The target was a DUF7832 domain-containing protein, with this sequence: MTTKYDDASWHFDGEGYPPEAGPEAGATHIGMFLAWAALAGHVSPELEEDSEDELAALRERTTTPGAFVHESCEGKLVDVDLDDVGAAFASAYYAGDDEDEDDGGLYLEDYVDAVSPGDGEPEDVYRVPDTWETYELVAPLIDARFSQWDDEGRPAVLRHRA

The starting design was an 85-residue minibinder: EEWVEIEITERELELLKERVEKLEEKRKSAKSKEEKKRASRLYYLYKNIYEKINKNAVPDVDNGKGKIIVRIPISFDLYKIRRKR

The two are predicted to dock like this:
């Protein structure tokens, strides 16, 4: 059974979704994580083979992270598009289910903290530009969490450092 | 009609609901505009994930193993027809 962590179509036309935004606006936060995984070498062999040209464009920065997830991953973040390490990390960091504590799921917190200007409205979370400037705000946080996860022995749930 | 099926546990769905409820409470009780905006942004993201999963959950196919089938019609998959391979 495939684990699906997120899907752009789940966000489209939901609460707080700007009425003028197209379906691509729900993919931006997904695209930043998946672009990180691709550039860090954590996508699956199947995705490497099936999306060779799109991955080359991503690595050359001639496409954007959101466009990549749209074109190659159907707007979805799923475990079978990641390698074993990437899938374990997504489960620990993106999903982060923790029966004893409710502070798991750190990726969306890091994303919001990285991209949220102080002056914007809450709905602006779906107006974040799908650009490499956005990626450069988000990717260092993902890198830091990956290092934390690795240093802690790759736990099933990644938590805030004490 | 064709469906995409996802399997989650009852506990996973409950945890997601609890997260949404806690974010709603944080938004209502926020003491600063910045805290309120942060909580609201997280609330929208998690609320939309939760609502889509919960609305498409099919508890009647749960055979007592604590798992729920989430069935999403392929017609709601906005990207399906553009897959290159």
């Amino acid at each position: 059974m495939t684990t699906k962590y997120d899907d752009a179509s789940w966000h489209f036309d939901g609460e707080g979704y700007p009425p003028e935004a197209g379906p691509e606006a729900g993919a931006t936060h997904i695209g930043m994580f998946l672009a990180w995984a691709a550039l860090a070498g954590h996508v699956s062999p199947e995705l490497e083979e099936d999306s060779e040209d799109e991955l080359a464009a991503l690595r050359e920065r001639t496409t954007t992270p959101g466009a990549f997830v749209h074109e190659s991953c159907e707007g979805k973040l799923v475990d079978v598009d990641l390698d074993d390490v990437g899938a374990a990390f997504a489960s620990a960091y993106y999903a982060g289910d923790d029966e004893d504590e409710d502070d798991g799921g750190l990726y969306l917190e890091d994303y919001v903290d990285a991209v949220s200007p102080g002056d914007g409205e809450p709905e602006d979370v779906y107006r974040v530009p799908d650009t490499w400037e956005t990626y450069e705000l988000v990717a260092p946080l993902i890198d830091a969490r990956f290092s934390q996860w690795d240093d802690e022995g790759r736990p099933a749930v990644l938590r805030h450092r004490a | 009609e064709e469906w995409v099926e996802i399997e989650i546990t009852e506990r996973e769905l409950e945890l997601l609901k609890e997260r949404v409820e806690k974010l709603e409470e944080k938004r209502k009780s926020a003491k600063s505009k910045e805290e309120k905006k942060r909580a609201s942004r997280l609330y929208y993201l998690y609320k939309n994930i939760y609502e889509k999963i919960n609305k498409n959950a099919v508890p009647d196919v749960d055979n007592g193993k604590g798992k729920i089938i989430v069935r999403i019609p392929i017609s709601f998959d906005l990207y399906k027809i553009r897959r290159k391979r």

All structures here were modeled, so every effect on binding is a prediction rather than a measurement.

The first mutant carried I6N, R38Y and Y43E, and was a far poorer predicted binder than the starting design, our initial reference. In the binder's first strand, I6 had rested against target K4 and W10; asparagine instead hydrogen-bonded to target S9. In the second helix, R38 had formed salt bridges with target E109 and D113, whereas tyrosine merely leaned on D113. Nearby, E43 lost tyrosine's faint contact with target E15, and the whole binder shifted. Losing both nonpolar contact and charge pairing probably contributed.

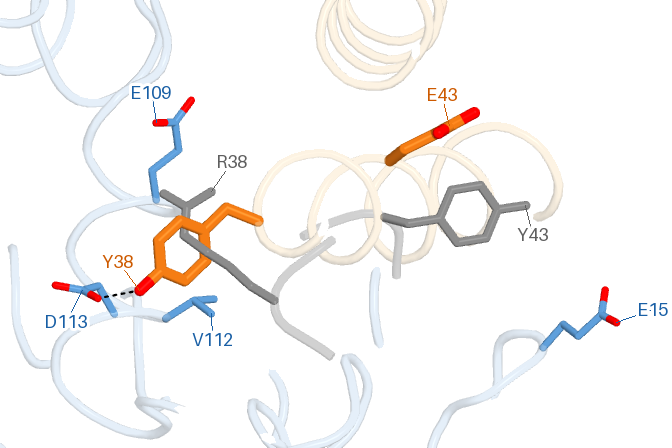
R38Y and Y43E near target E15, E109 and D113, with old side chains gray, new ones orange and target residues blue. Throughout, dashed lines are the polar contacts of just the one model drawn; the text follows the consensus of the predictions, so the two can differ.

With L78Y, Y79G and K84E, predicted affinity held steady, and the reference stayed. In the third helix, position 78 traded target S9 and F12 for a hydrogen bond to H70, while keeping P23. Glycine gave up nearly all of Y79's contact with target A8, H70, E74 and G75, and loop position 84 had no lasting partner either way. This end of the binder seemed forgiving.

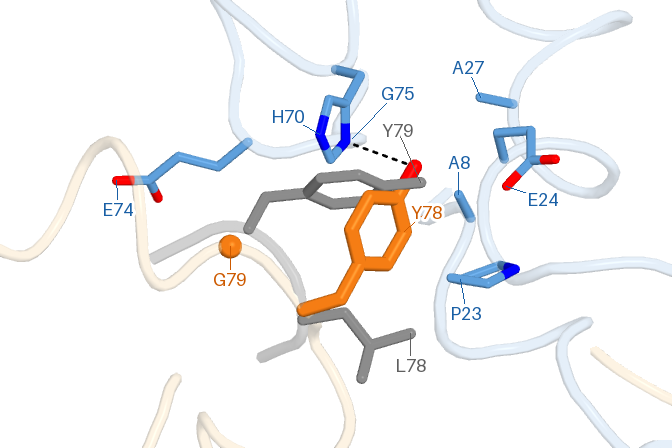
L78Y and Y79G near target P23, H70 and E74.

L42T, I53T and K80R were predicted to impair binding severely. No reliable pose emerged, leaving only the old contacts to reason from. In the second helix, L42 had nestled against target L108, E109 and V112, and I53 against W10; in the third, K80 had paired with target E74. Small, polar threonines plausibly suited the greasy surfaces poorly.

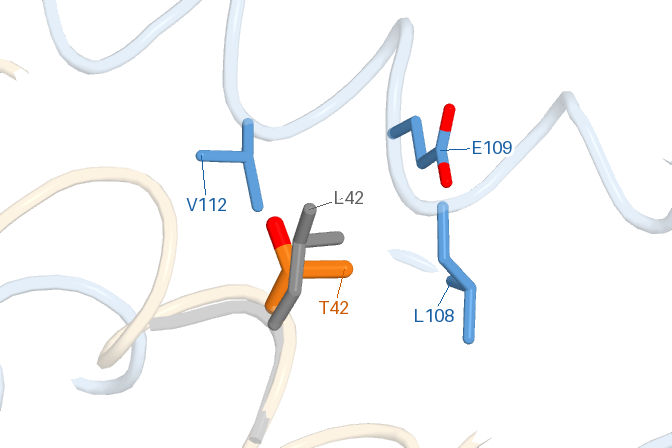
L42T beside target L108, E109 and V112.

Predicted affinity fell sharply with R19K, K22W and R38L, and the binder could not be placed with confidence. In the first helix, R19 had hydrogen-bonded to the backbone of target G104, and K22 had paired with target D102. Removing the charges at 22 and 38 may have been costly against so acidic a surface.

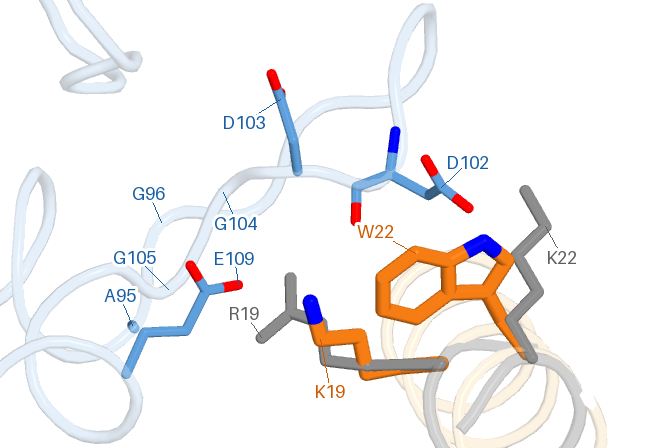
R19K and K22W, laid onto the earlier pose, near target D102 and G104.

The mutant with R19N, I53V and D77E was a poorer predicted binder. The shorter asparagine touched target D103 but lost the bond to G104. Valine still met target W10, while glutamate, in the third helix, lost D77's salt bridge to target K76. Either polar loss could have mattered.

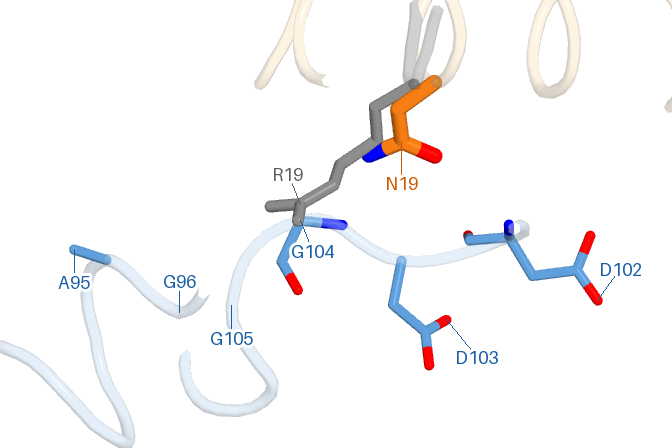
R19N near target D103 and G104.

R38M, R82F and R83K were expected to hurt badly, and yielded no trustworthy pose. In the binder's tail, R82 had only grazed target H70, and R83 had paired with E74. Lysine preserved the charge at 83, but methionine could not pair with target E109 and D113, so suspicion fell on position 38.

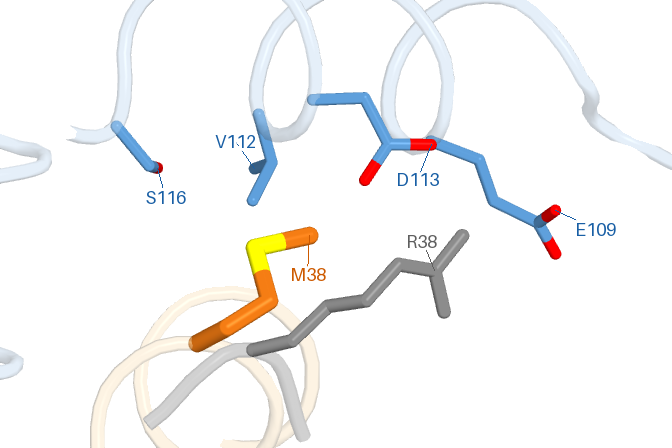
R38M, laid onto the earlier pose, near target E109 and D113.

Predicted affinity fell with R19Y, Y44F and K80L. Tyrosine at 19 exchanged the backbone bond to target G104 for a hydrogen bond to E109. In the second helix, F44 kept tyrosine's contacts with target E15, G16, P122 and E123. Leucine at 80 lost the salt bridge to target E74, and binder R11 lost its bond to target E99. The lost polar contacts seemed the likelier cause.

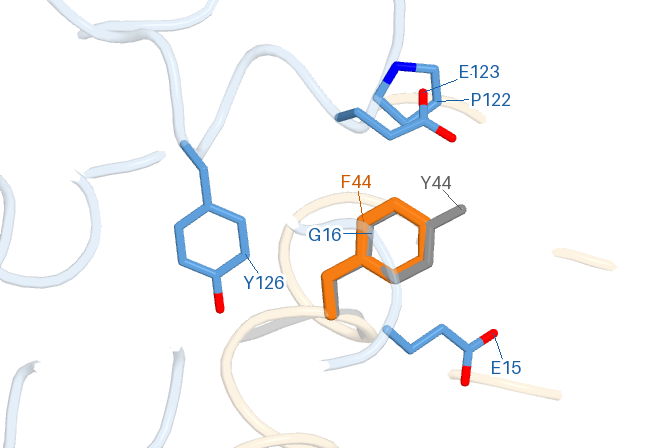
Y44F against target E15, G16, P122 and E123.

R19S, L45R and Y46W made a much poorer predicted binder, with no dependable pose. Midway along the second helix, L45 had sat against target L108, V125 and Y126, while Y46 touched L108 and hydrogen-bonded to the G105 backbone. Arginine probably fitted that hydrophobic patch badly, though the other mutations also put hydrogen bonds at risk.

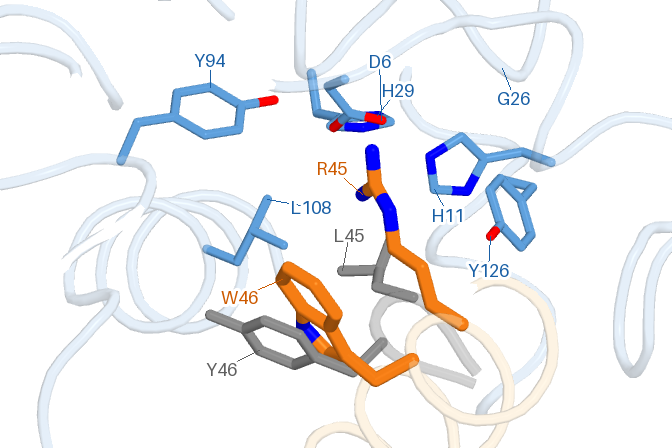
L45R and Y46W, laid onto the earlier pose, near target L108 and Y126.

R11I, L45F and K52E were predicted to impair binding greatly. In the first helix, isoleucine lost R11's hydrogen bond to the target's E99 backbone. Phenylalanine kept L45's partners and added target H29, Y111 and V112, but the binder shifted, perhaps because the ring was too bulky. Farther along the second helix, E52 still touched target W10, but brought negative charge to an acidic target.

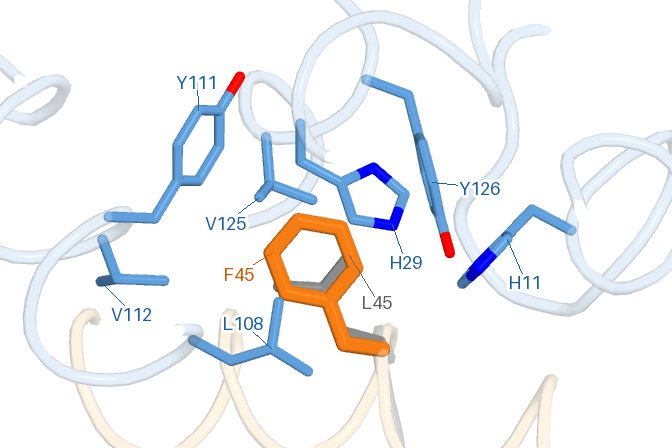
L45F among target H29, L108, Y111, V112, V125 and Y126.

I6F was predicted to improve binding, and this mutant became the reference. Like isoleucine, phenylalanine lay against target K4 and W10, but its broad ring presumably covered the lysine's aliphatic stem and the tryptophan better. Binder R19 also gained a hydrogen bond to the target's G96 backbone.

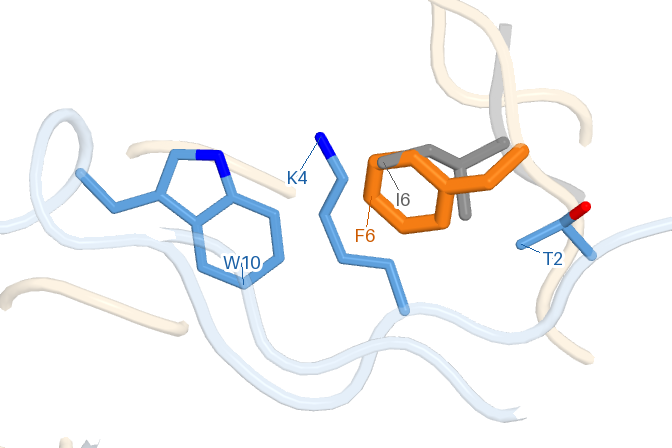
I6F beside target T2, K4 and W10.

K84R left predicted affinity about where it was, and was not kept. Neither side chain engaged the target steadily from the binder's tail, although binder L15 lost contact with target D98.

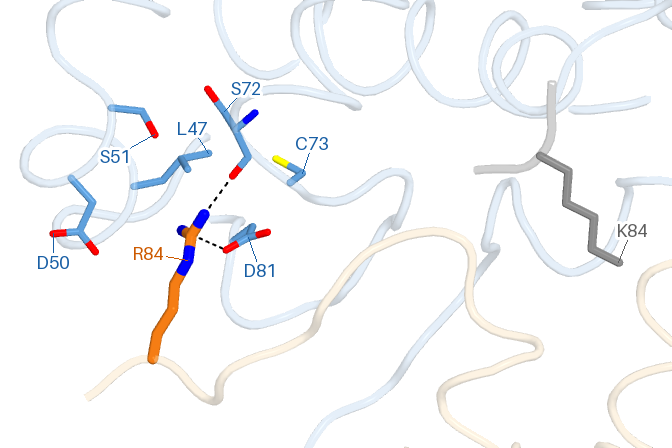
K84R, with the old binder laid onto the new pose, and target L47, D50, S51, S72, C73 and D81.

L15K, I49M and L78F were expected neither to help nor to hurt, so the reference stood. In the first helix, L15 had touched target D97 and D98; lysine added backbone hydrogen bonds and a salt bridge to target D102. In the second, methionine retained I49's contacts with target D6, W10 and H11, while F78 kept only P23 of leucine's partners. Losses elsewhere, including binder R19's bond to target G96 and binder I72's contact with W10, may have offset the gains.

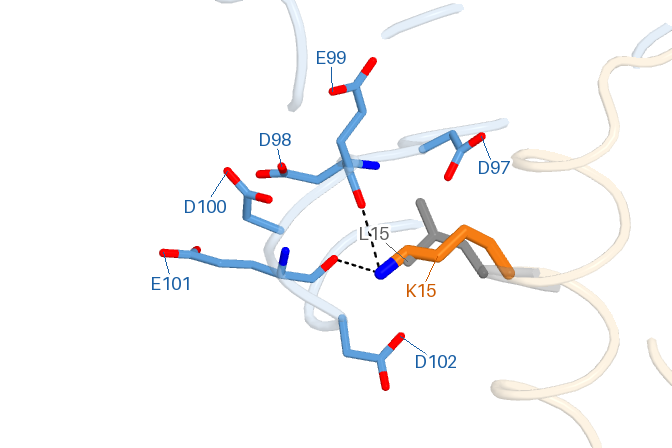
L15K beside the target's acidic loop, D97 to D102.

Together, R11Y, R38K and K52E were predicted to impair binding. Tyrosine touched target E99 without arginine's hydrogen bond, lysine preserved the salt bridges to target E109 and D113, and E52 remained against W10. Binder K80 also lost its pairing with target E74. The reduced positive charge was a plausible cause.

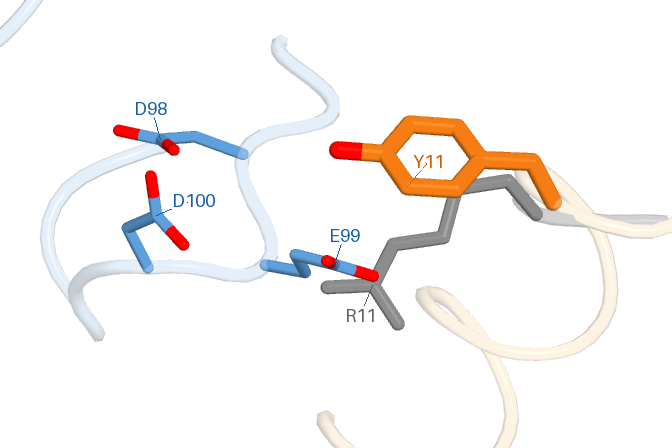
R11Y near target D98, E99 and D100.

On its own, Y44F made no real difference to predicted affinity and was set aside. The ring still covered target E15, G16, P122 and E123, suggesting that the hydroxyl was dispensable.

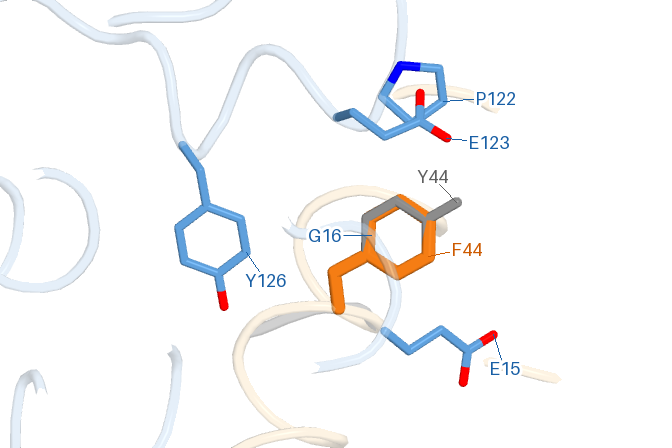
Y44F beside target E15, G16, P122, E123 and Y126.

K47Y gave an equally good predicted binder and was not adopted. This second-helix position swapped a salt bridge to target E15 for simple packing, and binder N48 also settled against E15, apparently an even trade.

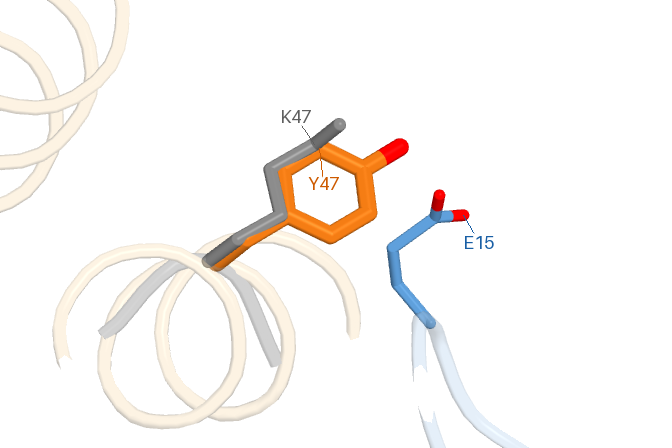
K47Y beside target E15.

Predicted affinity hardly moved with K80R, leaving the reference in place. Arginine only brushed target E74, so lysine's salt bridge there evidently contributed little.

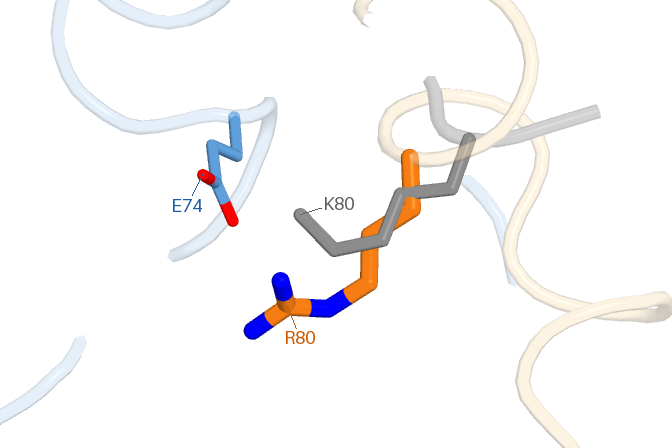
K80R near target E74.

With V4D, R41A and Y44L, predicted affinity rose, and this mutant became the reference. In the first strand, valine had scarcely reached target K4; aspartate formed salt bridges with target K4 and K76, despite lying near target D7. In the second helix, alanine kept contact with target V112 but surrendered R41's contacts with S116, P122 and V125 and its backbone bonds to G120 and E121. Leucine retained Y44's partners, while binder D77 lost target K76. The new salt bridges may have outweighed the losses, but no mutation was tested alone.

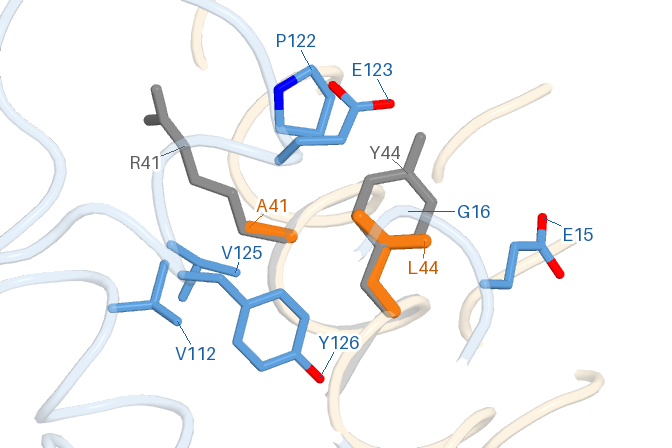
R41A and Y44L near target E15, V112, P122 and V125.

E51D, D77E and L78V left predicted binding essentially unchanged and were not retained. In the second helix, D51 came near the like-charged target E15, where glutamate had made no steady contact. Position 77 stayed free, and valine lost L78's contact with target P23, again suggesting a tolerant periphery.

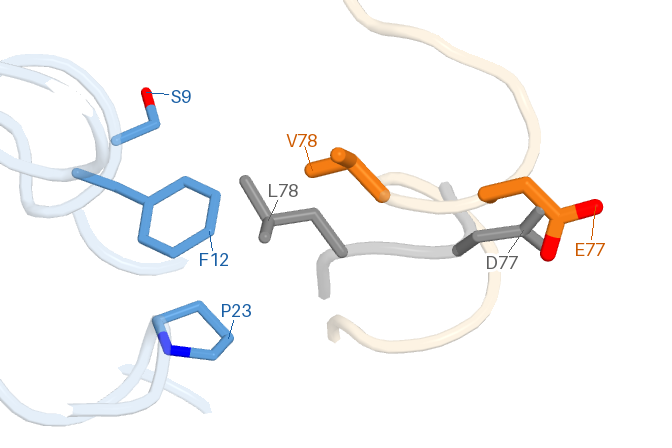
L78V and D77E near target S9, F12 and P23.

The best design combined V4D, I6F, R41A and Y44L, and was a far better predicted binder than the start, with a confidently modeled interface: EEWDEFEITERELELLKERVEKLEEKRKSAKSKEEKKRASALYLLYKNIYEKINKNAVPDVDNGKGKIIVRIPISFDLYKIRRKR

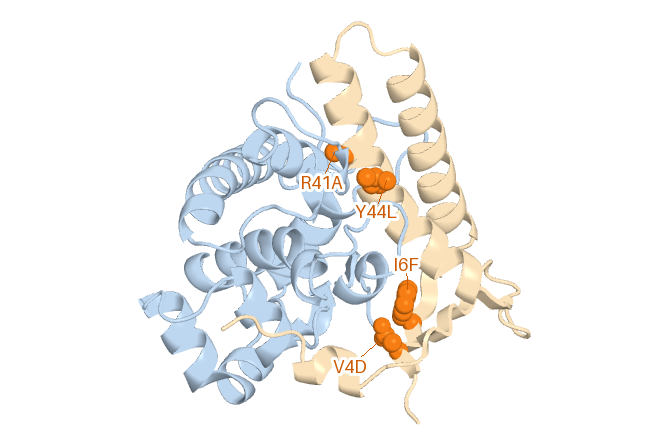
The final complex, with target pale blue, binder pale orange and side chains that differ from the start as orange spheres.

Overall, the predictions favored a hydrophobic center: binder L42 and L45 against target L108, V112, V125 and Y126, and F6, I49, I53 and I72 around target W10. Binder Y46 and N48 added hydrogen bonds. The aromatic ring at 6 was the only gain isolated to one mutation; position 44 accepted a ring or leucine, and 41 could be small.

Around that center, the models favored matched charges: binder R38 facing target E109 and D113, R19 and K22 facing the acidic loop, K52 near target D13, and D4 facing target K4 and K76. They argued against polar residues at 42, charge or bulk at 45, glutamate at 52, and replacing R11, R19 or R38, although all those warnings came from combined mutations. Binder positions 47, 78 to 80 and 84 appeared to offer the most freedom.